The target is a bacterial acetyltransferase, or possibly one domain of it, and the binder is a nanobody. Every structure and binding outcome here comes from computation, and none has been measured.

The target sequence: MNEVRDNRAEQEFTLEVDGERAVAAYQLYGDEIVFTHTVVPPAIEGRGVGSRLIRVALDSARDRGLKVLPQCPFVADFIRKHPGYRDLVG

The starting nanobody: QVQLVESGGGLVQAGGSLRLSCVVSGSIFDTYAMGWYRQAPGKQRELVAAIRSSGRTLYVDSVKGRFTISKDNAKKTVYLQMNSLKPEDTADYFCNLFGLSGSVAQVWGQGTQVTVSS

The site spans a strand surface that includes the target's Y29, E32 and L69, a loop carrying Q71, and a helical stretch that includes A76, I79, R80 and V89. Residues are numbered sequentially along each chain, without an antibody numbering scheme.

At the start, the nanobody's Y32 in CDR1 rests on the target's P70 and V89. In CDR2, R52 forms a salt bridge with the target's E32, and L58 lies against Y29 and E32. In CDR3, F98 meets the target's L69 and Q71. Each mutant is compared with the parent sequence, meaning the best design up to that point.

## Q106D in CDR3

What does Q106D do to affinity for the target? It is predicted to leave it about unchanged. The binder's Q106 only grazes the target's P73, and the shorter, negatively charged aspartate finds no lasting partner. The binder's L100 picks up a contact with the target's A76, without a clear benefit. The parent keeps Q106.

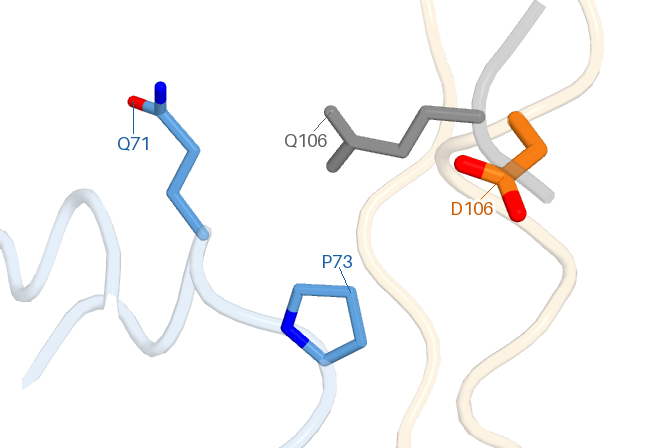
Q106D near the target's Q71 and P73, with the old side chain in gray, the new one in orange and target residues in blue. Only one of the repeated predictions is pictured each time, with dashes for its possible hydrogen bonds; the text goes by what most predictions agree on, which may be fewer bonds.

## L58K in CDR2

Could L58K weaken the interaction? Yes, it is predicted to weaken it greatly. The binder's leucine lies against the target's Y29 and E32, while the lysine mutant has no reliable docked structure. A positive charge near E32 might look attractive, but this spot may suit a compact, nonpolar side chain better. L58 stays.

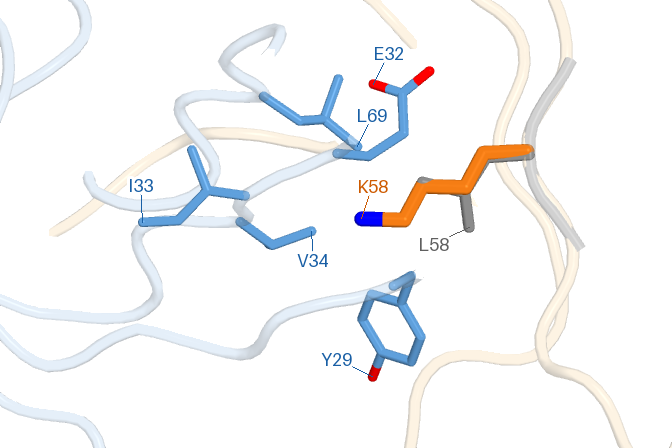
L58K laid onto the earlier design's pose, beside the target's Y29, E32, V34 and L69.

## S101T in CDR3

Following S101T, how does the binder compare with its parent? It is expected to bind comparably. The binder's serine brushes the target's D77 and R80, and threonine brushes only R80. An extra methyl group probably matters little on the fringe of the interface, and the substitution is not kept.

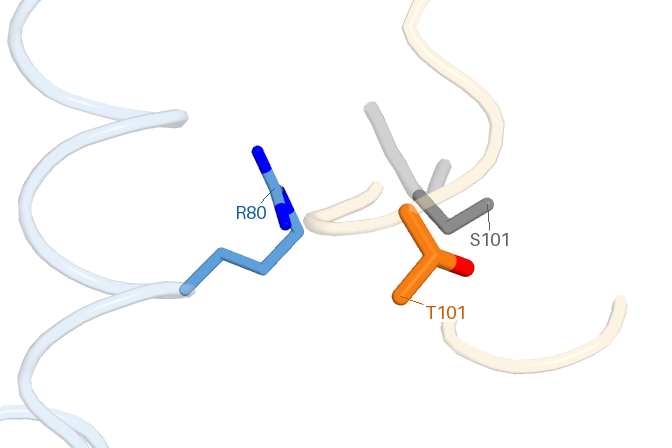
S101T near the target's R80, with the old binder laid onto the new pose.

## G102L in CDR3

Would G102L be preferred over the parent sequence? No, neither is predicted to bind better. The binder's glycine hardly reaches the target's P73, whereas leucine settles against P73, F74 and D77. The binder's R52 also gains contact with the target's K67, and F98 with P70. The contacts do not explain why this extra packing brings no gain. G102 remains.

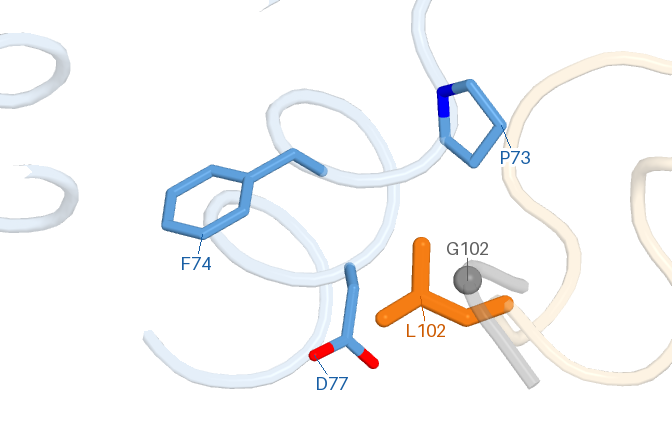
G102L beside the target's P73, F74 and D77.

## R52Q in CDR2

What does R52Q do to affinity? Computed affinity stays about the same. The binder's arginine forms a salt bridge with the target's E32 and hydrogen bonds to the backbone of V68 and V89. Glutamine instead hydrogen bonds to E32 and the G90 backbone, and lies against L69 and G90. The charge therefore seems dispensable when a flexible polar side chain supplies other bonds. The parent keeps R52.

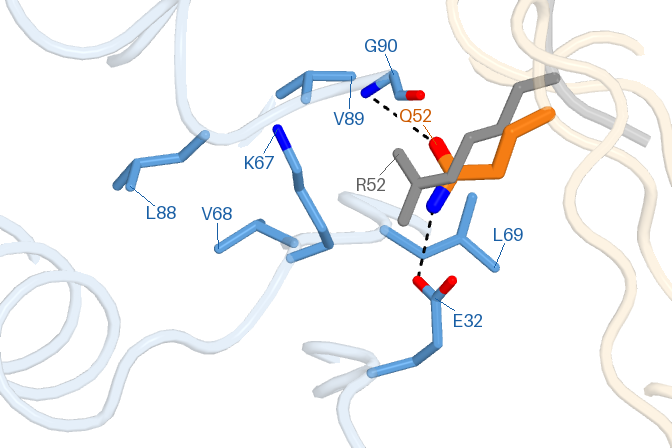
R52Q among the target's E32, V68, L69, V89 and G90.

## R56Q in CDR2

Could the same swap at another position, R56Q, weaken the interaction? Yes, the prediction is a large loss. The binder's R56 makes only glancing contact with the target's E32 and K67, yet the glutamine mutant cannot be placed on the target with confidence. Such light contacts do not account for the result, though attraction to the acidic patch around E32 may contribute. R56 stays.

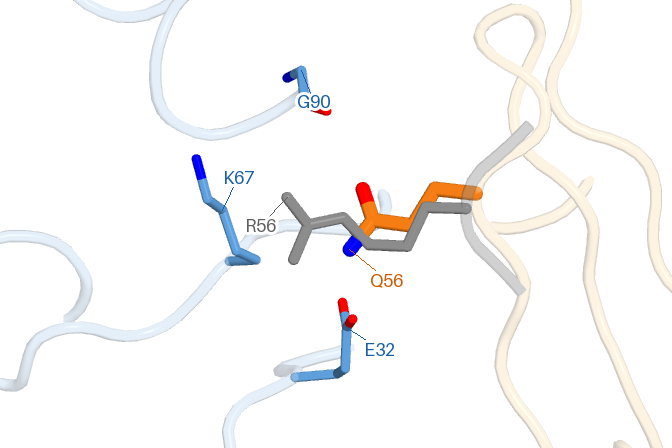
R56Q laid onto the earlier design's pose, near the target's E32, K67 and G90.

## Y32I in CDR1

Following Y32I, how does the binder compare with its parent? It is predicted to bind better. The binder's tyrosine and the new isoleucine both rest on the target's P70 and V89, and a smaller, wholly nonpolar side chain may fit that hydrophobic patch more neatly. The binder's L100 also gains contact with the target's A76, although that happened with Q106D too, to no advantage. Y32I joins the parent sequence.

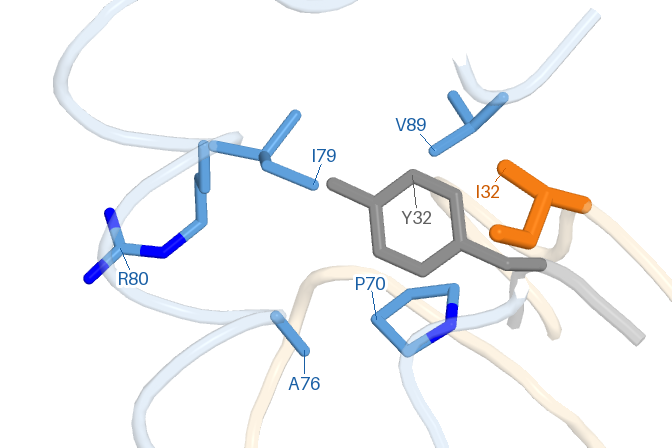
Y32I beside the target's P70 and V89, with A76, I79 and R80 also drawn.

## L100V in CDR3

Would L100V be preferred over the new parent? No, the parent is expected to bind far better. The binder's leucine reaches the target's A76, I79, R80 and R86, and its backbone hydrogen bonds to R80. Valine retains only the packing against I79 and R80. Shorter by a carbon and branched nearer the backbone, it probably cannot span this helical surface. L100 is retained.

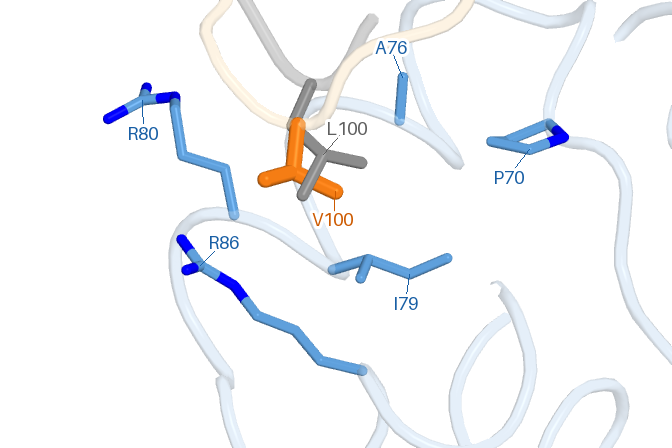
L100V against the target's A76, I79, R80 and R86.

## L58G in CDR2

What does L58G do to affinity? It lowers predicted affinity sharply. The leucine's packing against the target's Y29 and E32 dwindles to a faint touch on E32. Elsewhere, the binder's L47 gains contact with the target's Y29 and R52 with L69, while R56 stops packing against E32. Glycine probably leaves a gap and loosens the backbone. The parent is unchanged.

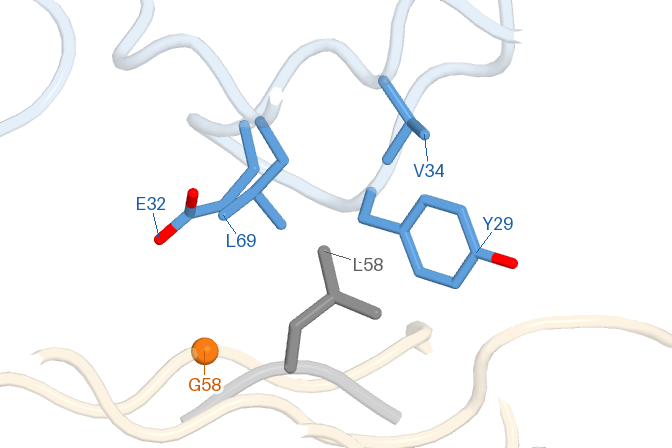
L58G near the target's Y29, E32, V34 and L69.

## L58P in CDR2

Could L58P weaken the interaction? That is unlikely, as it is predicted to strengthen it. Proline gives up leucine's contact with the target's Y29 but stays against E32. The binder's framework residue L47 now packs against Y29 and hydrogen bonds to it through its own backbone. The binder's R52 gains the target's L69, and R56 loses its packing on E32.

Those packing changes around position 58 also appeared with glycine, so they cannot be the whole explanation. Proline may work because it is compact and rigid while still offering nonpolar surface, and the new hydrogen bond may help. The parent sequence becomes Y32I+L58P.

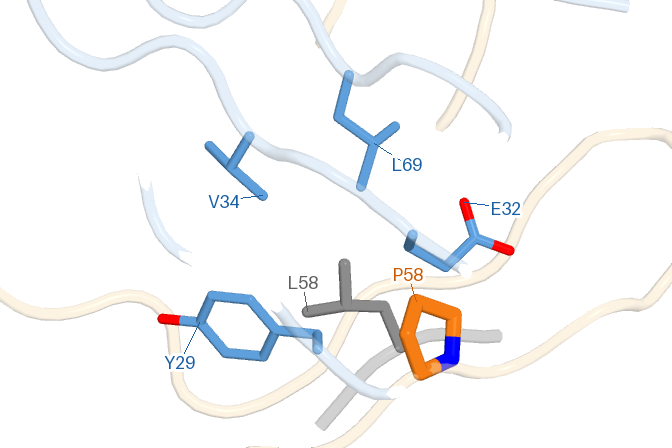
L58P beside the target's Y29, E32, V34 and L69.

## P58R in CDR2

Following P58R, how does the binder compare with its parent? It is modelled as binding far worse. The binder's proline sits against the target's E32, while the arginine mutant yields no trustworthy pose. As with lysine, a long, positive side chain seems ill suited here despite the neighboring glutamate. P58 stays.

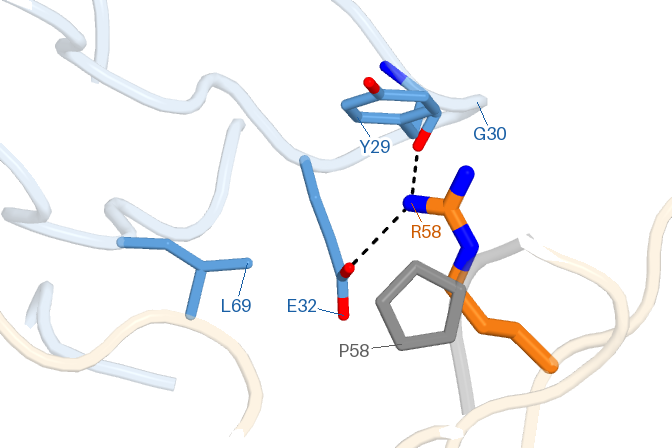
P58R near the target's Y29, G30, E32 and L69.

## R52Y in CDR2

Would R52Y be preferred over the parent sequence? No, the parent is predicted to bind much better. Tyrosine hydrogen bonds to the target's E32 and lies against L69 and G90, but arginine's salt bridge and its bonds to the V68 and V89 backbone are gone. The binder's I32 also loses the target's P70.

Glutamine gave up the charge without harm, so a likelier problem is the stiff ring, which unlike either flexible side chain makes no hydrogen bond to the target's backbone. R52 remains.

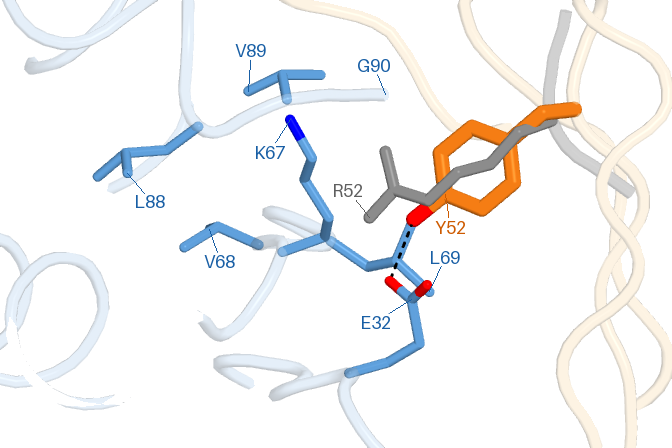
R52Y among the target's E32, V68, L69, V89 and G90.

## A33I in CDR1

What does A33I do to affinity? It raises the predicted affinity. The binder's alanine scarcely reaches the target's L69, whereas isoleucine packs against L69 and V89, plausibly filling spare hydrophobic space.

The pose shifts as well, so the gain may not be purely local. The binder's L47 gains the target's V34 and L69, and R52 gains K67. In exchange, the binder's I32 leaves P70, its Y37 loses a hydrogen bond to Q71, and the L47 backbone loses its bond to Y29. The parent sequence becomes Y32I+A33I+L58P.

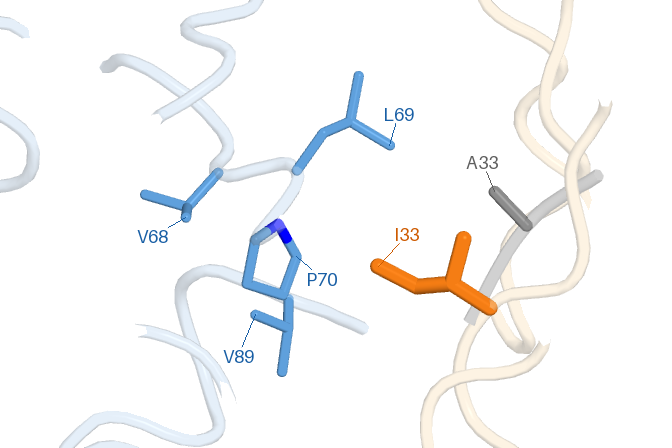
A33I beside the target's V68, L69, P70 and V89.

## A105K in CDR3

Could A105K weaken the interaction? Yes, the computed binding is weaker. The binder's alanine tucks against the target's A76 and R80, and lysine keeps only R80. The binder's L100 also loses the target's I79, and the G102 backbone loses a hydrogen bond to R80. A long, positive side chain beside that arginine probably nudges the loop away from the helix. A105 is kept.

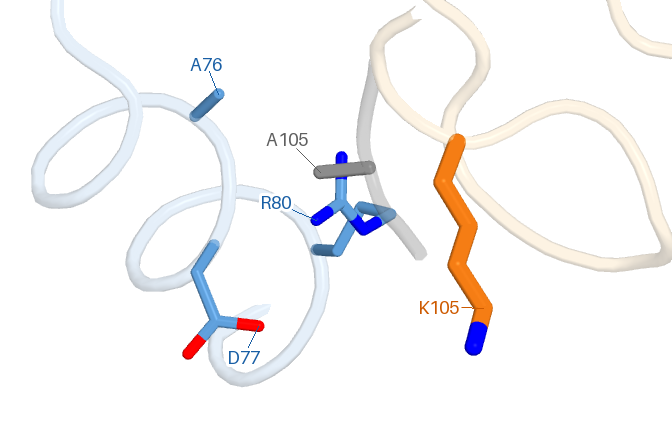
A105K beside the target's A76, D77 and R80.

## F98L in CDR3

Following F98L, how does the binder compare with its parent? It is expected to bind far worse. In the current pose, the binder's F98 nestles among the target's P70, A76, I79 and V89. With leucine, no dependable complex emerges. Leucine is also hydrophobic, so the size and flat shape of the ring probably matter. F98 stays.

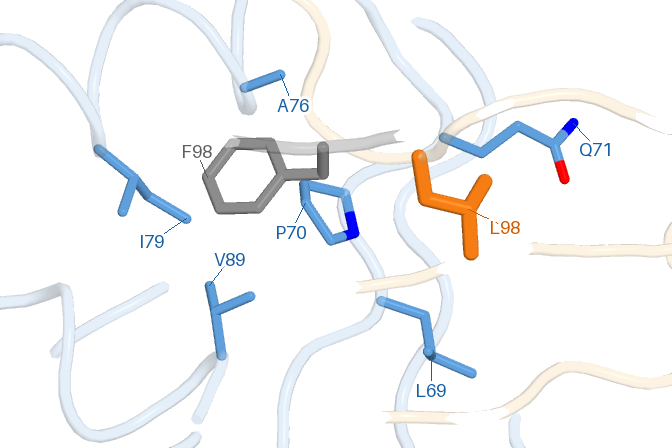
F98L among the target's P70, A76, I79 and V89.

## S103R in CDR3

Would S103R be preferred over the parent sequence? No, the two are predicted to bind about equally. Serine and arginine alike only skim the target's R80. This binder position probably faces enough solvent to accommodate a large, charged side chain. The substitution is not carried forward.

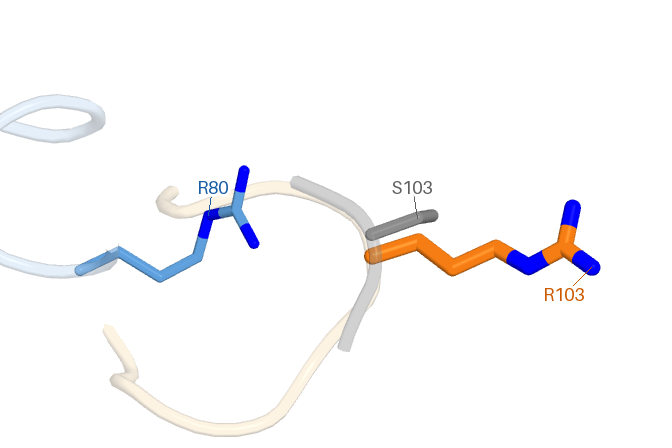
S103R near the target's R80.

## R52Y alongside I33

What does R52Y do to affinity now that the parent carries I33? It again causes a large predicted drop. Tyrosine hydrogen bonds to the target's E32 and packs against E32, K67, L69, V89 and G90, but lacks arginine's salt bridge and backbone bonds. The binder's S54 also loses its hydrogen bond to the target's G90 backbone, and R56 loses a salt bridge with D31. Broad packing apparently cannot replace this polar network, and R52 is retained.

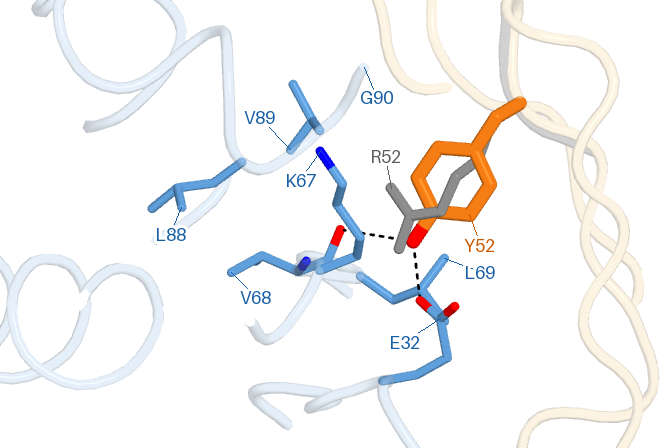
R52Y among the target's E32, K67, L69, V89 and G90.

## P58W in CDR2

Could P58W weaken the interaction? Yes, it is predicted to weaken it severely. Proline touches the target's E32, while tryptophan spreads across Y29, E32, V34 and L69. At the same time, the binder's L47 loses the target's Y29 and V34, and R52 loses L69. The large ring seems to take over surface that its neighbors already use well. P58 stays.

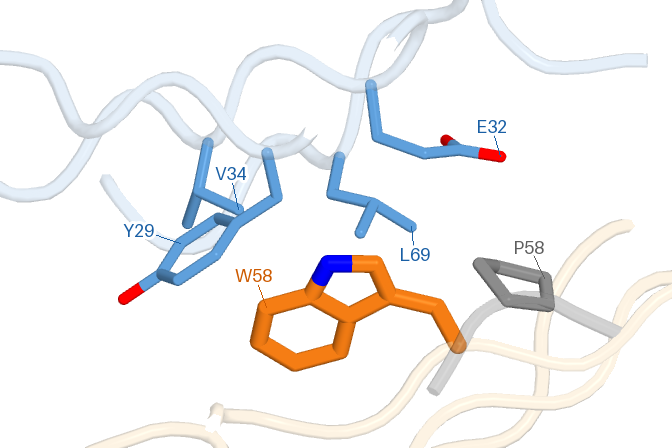
P58W against the target's Y29, E32, V34 and L69.

## What this target wants

The best design overall is Y32I+A33I+L58P. It is predicted to bind far better than the starting nanobody, and its interface is modelled with confidence.

The final sequence: QVQLVESGGGLVQAGGSLRLSCVVSGSIFDTIIMGWYRQAPGKQRELVAAIRSSGRTPYVDSVKGRFTISKDNAKKTVYLQMNSLKPEDTADYFCNLFGLSGSVAQVWGQGTQVTVSS

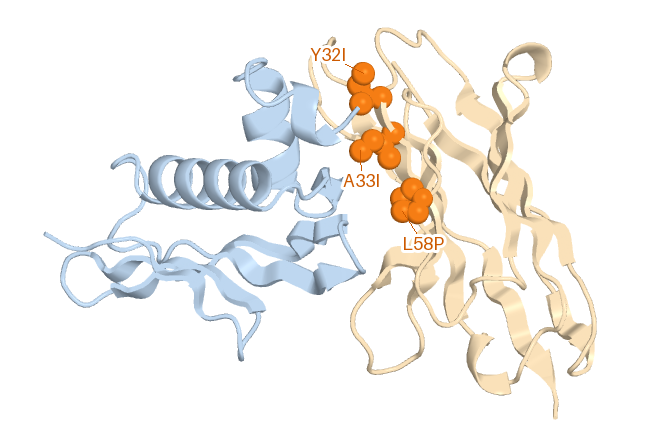
The whole final complex, with the target in pale blue, the binder in pale orange and the side chains that differ from the start as orange spheres.

The predictions favor well-fitted hydrophobic side chains at the center. On the binder, that means isoleucines at 32 and 33 over the target's V89, with I33 also reaching L69. It also means the ring of F98 among the target's P70, A76, I79 and V89, and the full length of L100 against I79 and R86. Trimming F98 to leucine or L100 to valine is strongly disfavored.

In CDR2, the predictions favor a flexible hydrogen-bonding side chain at 52, where arginine is retained, glutamine is tolerated in the starting design and tyrosine fares badly. They also favor keeping R56, which ends up in salt bridges with the target's D31 and E32. Position 58 does best with a compact proline, leaving room for the binder's L47 on the target's Y29, V34 and L69. Glycine, lysine, arginine and tryptophan are all choices to avoid there.

Beside the target's A76 and R80, a small alanine at binder position 105 is favored over lysine. The substitutions tried at 101, 102, 103 and 106 make little predicted difference. Across the site, the predictions reward side chains that fit alongside their neighbors, and added contact alone is no guarantee of a gain.